Client: The site I'm interested in has a tryptophan on a loop, beside a lysine-bearing strand. The target is an HPr domain-containing protein from Enterovibrio, and the binder is a nanobody, numbered sequentially rather than by an antibody scheme.

Target: MEEHVKAKVWLTGGFDLHVRPAARLARLMQGYDARVELAETVDGPWVCATRQAALVRLKLRSDYPVYIRASGQDKIAAMSVIVDCLEGVDCQQRENR

Starting nanobody: EVQLQASGGGFVQPGGSLRLSCAASGSLRRYLAMGWFRQAPGKEREFVSAINLEDPSDSYYADSVKGRFTISRDNSKNTVYLQMNSLRAEDTATYYCAPGKVIVLPSTYEYWGQGTQVTVSS

Here is the predicted structure of the unmutated complex.
Amino acid sequence: MEEHVKAKVWLTGGFDLHVRPAARLARLMQGYDARVELAETVDGPWVCATRQAALVRLKLRSDYPVYIRASGQDKIAAMSVIVDCLEGVDCQQRENR
Amino acid sequence: EVQLQASGGGFVQPGGSLRLSCAASGSLRRYLAMGWFRQAPGKEREFVSAINLEDPSDSYYADSVKGRFTISRDNSKNTVYLQMNSLRAEDTATYYCAPGKVIVLPSTYEYWGQGTQVTVSS
């Protein structure tokens, strides 16, 4: 059985995970040997963070928590990065690379 | 603002048991977990155990305490316990509890209160 690292975060006010931020997040997560998934509830349904279109359909909002789980060799590193990204402006800064 | 108070520490001989309590004041809505950490003199604070506040069957343990320590939560949801069995000298430390956003990642835990001292010695 896979062991997951789990998190609960809120998006920064004004942050919106639509097409461009979703593409950046998906590409960022592809750089880790880890499966990272997001959900609107603690029980899912879970959306893979490398799937841009599914992330857009999730329609995350700053008024609600986002649940994250990660498994695999890089799960701790991947979790740290995605938490910083969703809670801060780091995702927007990384778009300009 | 959240504050957590750890209690239940003491002196015990090797092989003995203690139960620690962590009582929370304020809202834990922004956190997924409550966790136990420990720090011995001259060492960094290390993860011991955590429980998912939204799924009480979901608990986590450092390898050094698996099988000996059990984390649990009060049905009222404001108190978390750490049952420590088969204690060893290396378990001697100040034990802290804190809420966290990422269950096993210490950097995401905050509002560290006063710890409770656990001393295991012959």

How do they meet?

Consultant: All structures and binding effects here are computed, so none is an experimental observation. The tryptophan is the target's Trp10, flanked by CDR1 residues Arg29 and Arg30. The binder's Leu32 lies across target Lys6, Ala7, Lys8 and Tyr67, while CDR2 offers acidic side chains to those lysines. CDR3 forms backbone hydrogen bonds with the same strand and reaches the helical residues Ile76, Met79 and Glu87.

Client: What happens with E54D in CDR2, plus V102S and L105V in CDR3?

Consultant: The modelled interaction gets weaker. Asp54 keeps the salt bridge to target Lys8 but loses Val42 and Tyr67. Ser102 gives up Met79 and hydrogen-bonds to the Lys6 backbone, while Val105 shifts from Ile76 to Met79 and Ser80. Reduced nonpolar contact may be the cost. The starting sequence remains the running best.

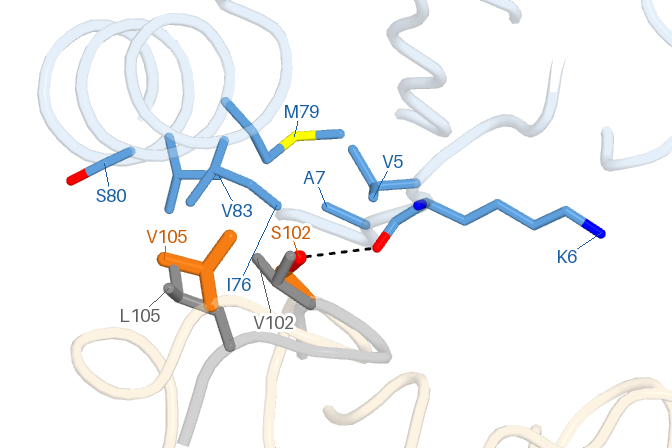
V102S and L105V near target Ala7, Ile76 and Met79, with old side chains gray, new ones orange and target residues blue. Throughout, dashed lines are the polar contacts of just the one model drawn; the discussion ignores those that don't recur across predictions.

Client: And R29E, R30A and L32E, all in CDR1?

Consultant: Predicted affinity is far lower, and the nanobody has no reliable placement. Both arginines that lay against target Trp10 are gone, and a charge replaces the leucine on the strand. Either change could be responsible.

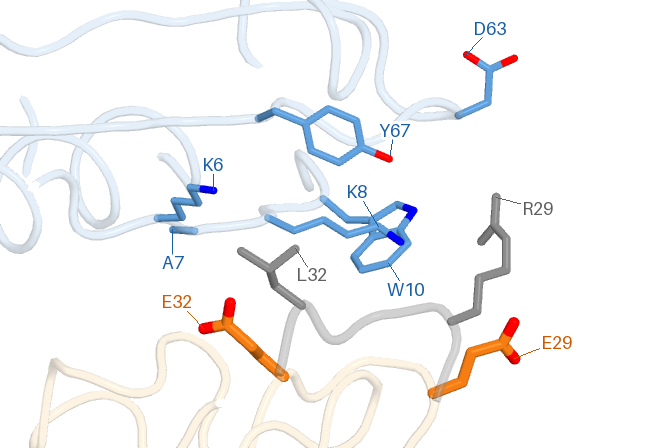
L32E and R29E beside target Lys6, Lys8, Trp10 and Tyr67.

Client: What about R29F, R30I and V102W?

Consultant: This design is predicted to be very harmful, leaving the binding geometry uncertain. Greasy side chains might seem suitable for target Trp10, but they lack arginine's charged attraction to an aromatic ring. Tryptophan may also overfill Val102's space by target Ala7 and Met79.

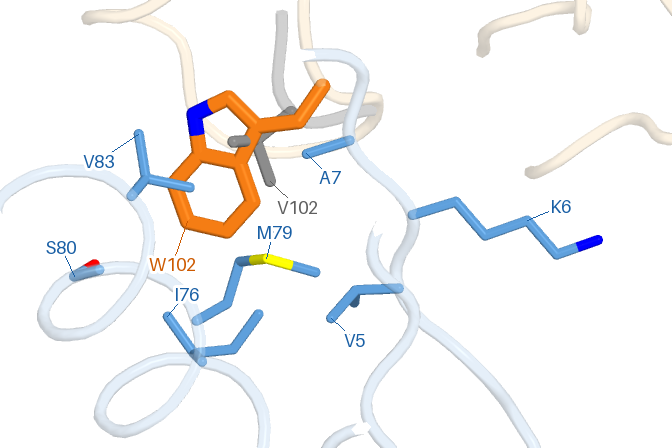
V102W near target Ala7 and Met79.

Client: Suppose we combine R30H, L32E and L105I.

Consultant: The modelled interaction gets much weaker, with no dependable arrangement. The originals touched target Trp10, the strand and Ile76, respectively. L32E recurs here, suggesting that glutamate suits that spot poorly despite the nearby lysines, though it is not isolated.

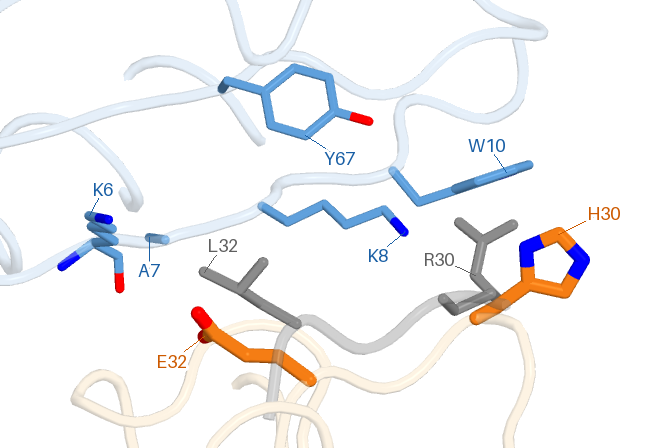
L32E and R30H near target Lys8, Trp10 and Tyr67.

Client: How does E54D do alone?

Consultant: It is predicted to be beneficial and becomes the running best. Like glutamate, aspartate forms a salt bridge with target Lys8, hydrogen-bonds to Tyr67 and touches Val42. The contacts don't explain the gain, although a shorter side chain may sacrifice less flexibility on binding. This also points to the CDR3 mutations as the trouble in the first design.

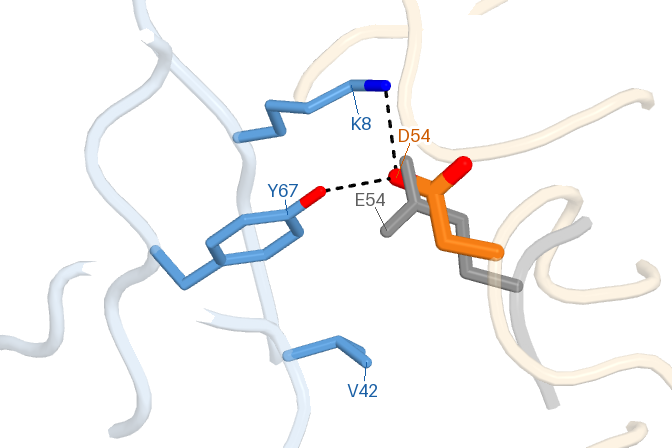
E54D beside target Lys8, Val42 and Tyr67.

Client: Building on that, what do R30N, L32F and L105F do?

Consultant: They are computed to be highly unfavorable, and no trustworthy complex emerges. Phenylalanine preserves each leucine's nonpolar character, but its rigid ring may fit poorly against the target's strand or Ile76. Arg30's contact with Trp10 is also at stake.

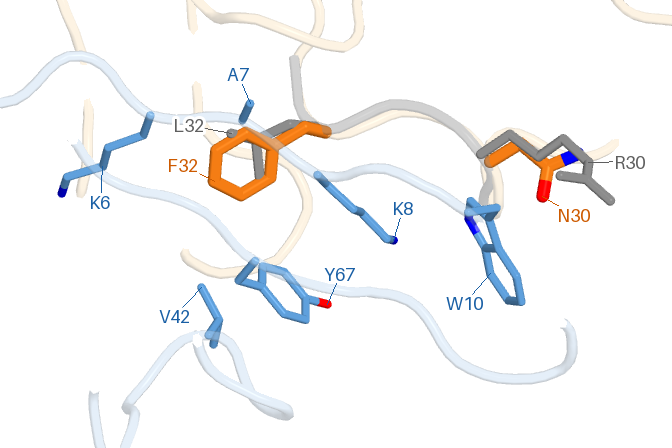
L32F and R30N near target Lys6, Lys8, Trp10 and Tyr67.

Client: And the aromatic set R29W, L32Y and D54W?

Consultant: Predicted affinity falls steeply, and the nanobody's position becomes unclear. Tryptophan cannot reproduce Asp54's salt bridge to target Lys8, and large rings may crowd the surface that Arg29 and Leu32 covered.

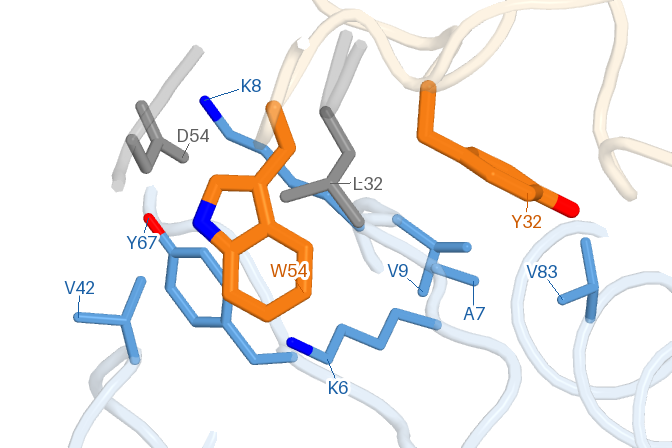
L32Y and D54W around target Lys8, Val42 and Tyr67.

Client: What comes of Y31F in CDR1, with V104G and T108S in CDR3?

Consultant: The modelled interaction gets stronger, making this the running best. Phe31 loses Tyr31's backbone hydrogen bond to target Lys8, Gly104 only grazes Glu2 and Val5, where valine rested on Val5, and position 108 still has no lasting contact.

The gains lie elsewhere: Arg29 adds a backbone hydrogen bond to target Trp10, Asp55 meets Val42, and framework Tyr60 meets Glu2. Meanwhile, Arg30 loosens from Trp10, Val102 leaves Ala7, and Lys101 loses its backbone bond to Lys8. Glycine may let the loop resettle, but no single mutation can take the credit.

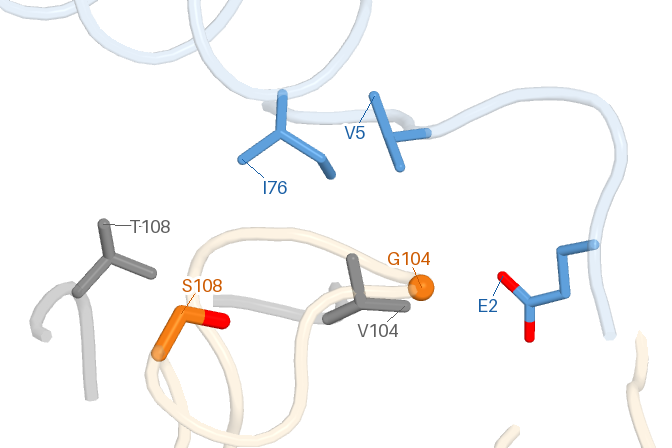
V104G and T108S, with target Glu2, Val5 and Ile76.

Client: Does E110G in CDR3 matter?

Consultant: It is predicted to be neutral, so the running best keeps Glu110. Neither side chain position engages the target steadily. Tyr60 loses its contact with target Glu2 at no evident cost.

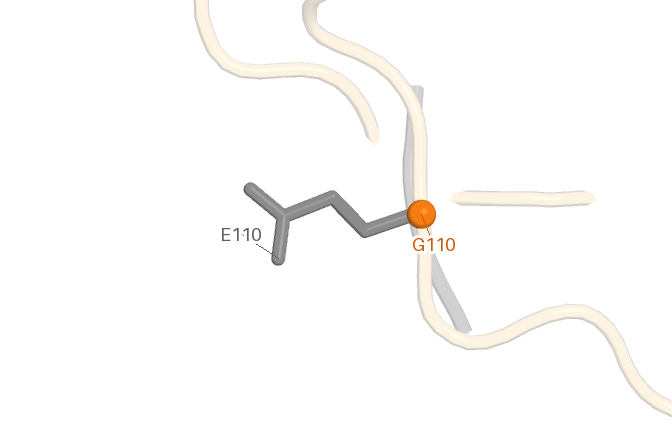
E110G, with no target residue close enough to draw.

Client: How about F31H, L32R and I103H?

Consultant: Together they are predicted to be strongly deleterious. His31 gains a backbone hydrogen bond to target Lys8, and His103 keeps isoleucine's contacts with Lys6. Arg32 bonds to the Ala7 backbone but abandons Tyr67, while Asp54 loses its Tyr67 hydrogen bond and both Asp54 and Asp55 leave Val42. A positive charge between target lysines plausibly disturbs this patch.

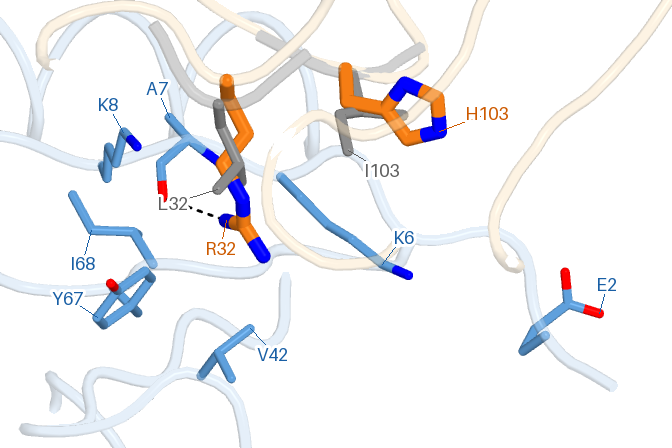
L32R and I103H near target Lys6, Ala7, Lys8 and Tyr67.

Client: What does N52Y do in CDR2?

Consultant: It makes predicted affinity much lower, with no credible docking. Asn52 only brushes target Val42, so there is probably too little room for a ring. A light contact need not mean free space.

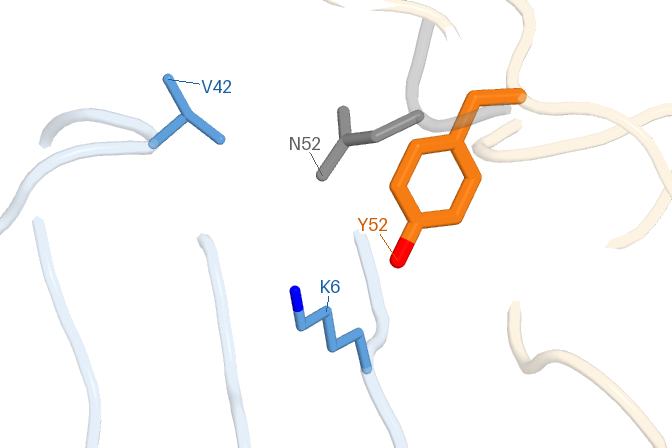
N52Y beside target Lys6 and Val42.

Client: And P106E in CDR3?

Consultant: That is predicted to be harmless, though no improvement, so Pro106 stays. Neither proline nor glutamate holds a steady target contact. Tyr60 again slips off target Glu2.

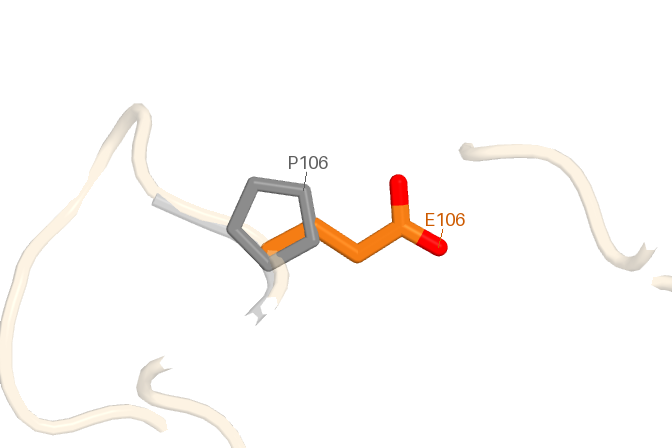
P106E, with no target residue within drawing range.

Client: What if we make F31W, N52W and G104N?

Consultant: The modelled interaction gets far weaker, and the complex is poorly defined. Each mutation enlarges a residue that only skimmed the target, at Lys8, Val42 and Val5 respectively. Given the N52Y result, crowding at position 52 could be enough.

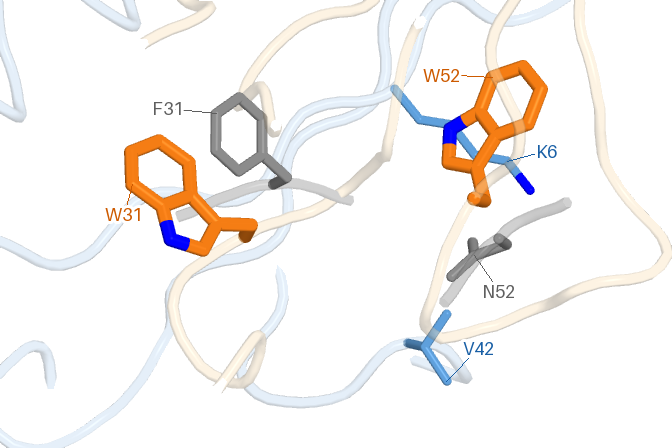
N52W and F31W, with target Lys6 and Val42.

Client: How do R29I, N52I and G104V compare?

Consultant: They are computed to be unfavorable. Ile29 still lies against target Trp10 but loses the backbone hydrogen bond to it. Ile52 and Val104 make only glancing contacts. Lys101 regains its backbone bond to target Lys8 and Val102 returns to Ala7, yet this does not compensate. The looser hold on Trp10 may contribute.

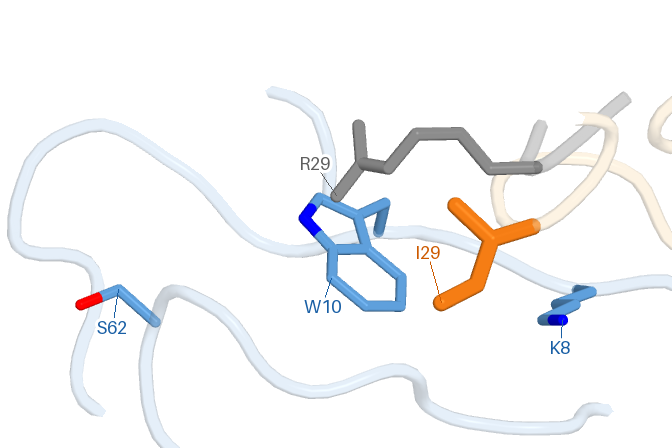
R29I near target Lys8, Trp10 and Ser62.

Client: What about R29K, F31L and G104S?

Consultant: This design is predicted to be severely harmful. Lys29 keeps the charge and touches target Trp10, but also lacks the backbone bond to it. Leu31 gains a backbone bond to Lys8, and Ser104 just skirts His4 and Val5. Arg30 returns to Trp10, while Asp55 loses Val42 and Tyr60 loses Glu2. These modest shifts don't fully explain so large a drop.

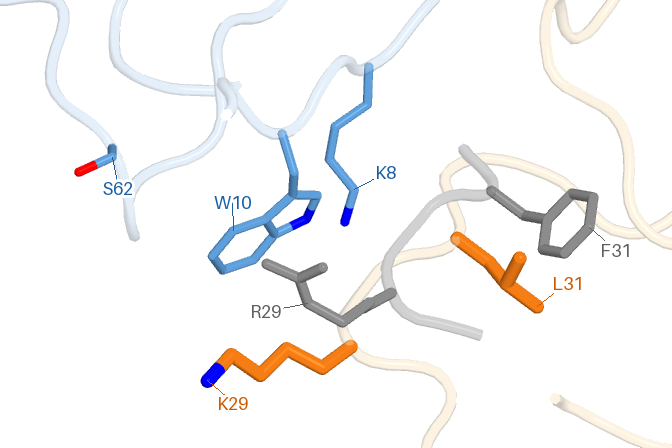
R29K and F31L beside target Lys8, Trp10 and Ser62.

Client: And R30G by itself?

Consultant: Predicted affinity is about the same, and Arg30 is retained. Arginine and glycine both sit at the fringe of target Lys8 and Trp10. Arg29's backbone bond to Lys8, Tyr60's contact with Glu2 and Lys101's salt bridge to Glu87 all disappear, so they seem dispensable in this setting.

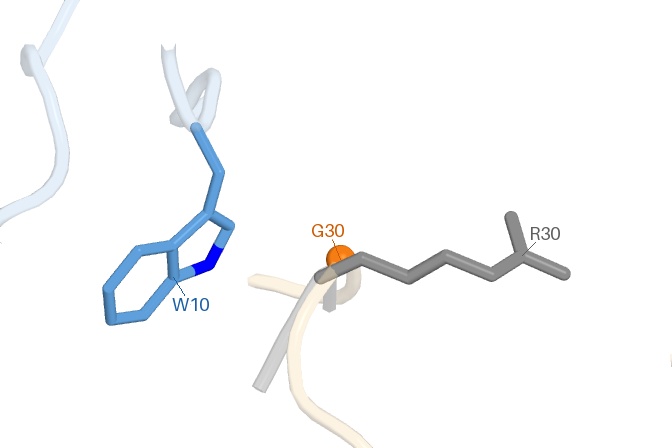
R30G next to target Trp10.

Client: What does L32N do?

Consultant: It is predicted to be sharply deleterious. Asparagine hydrogen-bonds to the target's Ala7 backbone but loses Lys6 and Tyr67, and Asp54 loses Val42. Since it is close to leucine in size, the likely problem is polarity: leucine can cover the tyrosine ring and the lysines' hydrocarbon stems.

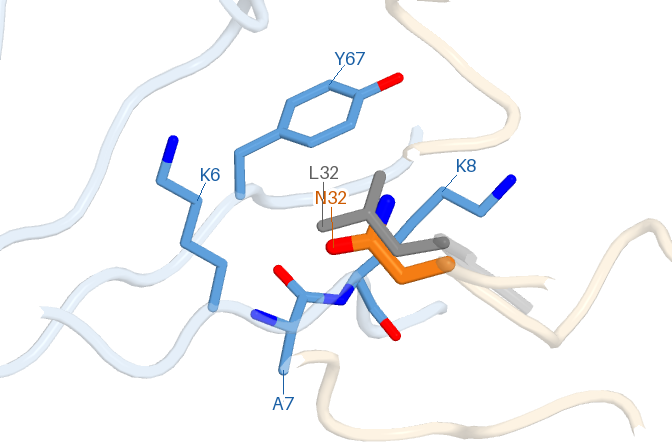
L32N among target Lys6, Ala7, Lys8 and Tyr67.

Client: And R29L with D54S and D58S?

Consultant: The modelled interaction gets much weaker, with no convincing orientation. Serines cannot form the salt bridges from Asp54 to target Lys8 and from Asp58 to Lys6. That is a plausible cause, though Arg29's hold on Trp10 is also in play.

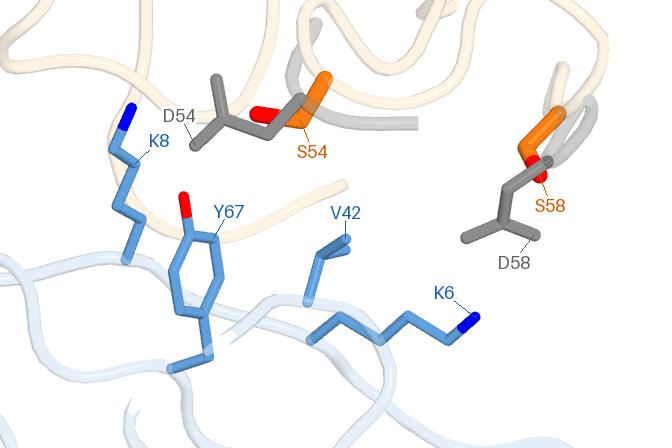
D54S and D58S near target Lys6, Lys8, Val42 and Tyr67.

Client: Which design comes out best overall?

Consultant: The one carrying Y31F, E54D, V104G and T108S. Its predicted affinity is far higher than the starting nanobody's, with moderate confidence in the interface.

Best design: EVQLQASGGGFVQPGGSLRLSCAASGSLRRFLAMGWFRQAPGKEREFVSAINLDDPSDSYYADSVKGRFTISRDNSKNTVYLQMNSLRAEDTATYYCAPGKVIGLPSSYEYWGQGTQVTVSS

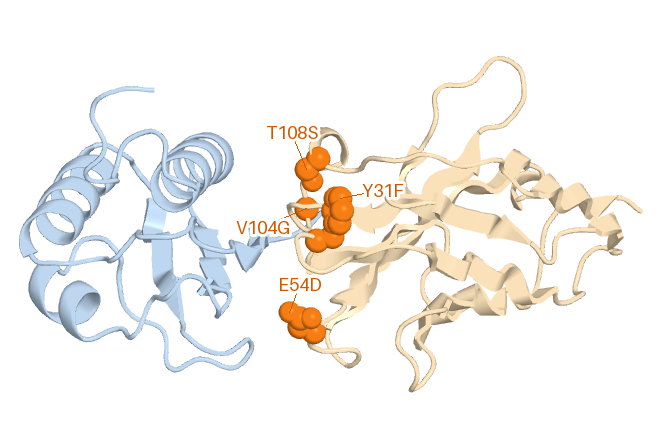
The whole complex, with the target pale blue, the binder pale orange and side chains that differ from the start as orange spheres.

Client: So what does this target want from a binder?

Consultant: The predictions favor a leucine-like nonpolar side chain at binder position 32, covering the Lys6 to Lys8 stretch and Tyr67. Around it, they favor aspartate at 54 for Lys8 and Tyr67, an acid at 58 for Lys6, and arginine at 29 against Trp10, though 29 and 58 change only alongside other positions. In CDR3, the best design keeps Ile103's backbone paired with Lys6, nonpolar Val102 and Leu105 against Met79 and Ile76, and glycine at 104.

Positions 30, 106 and 110 appear tolerant. The predictions argue against polar, charged or aromatic residues at 32, rings at 52, and removing the acids that face the lysines. They also disfavor trading the nonpolar cover over Tyr67 for an extra hydrogen bond.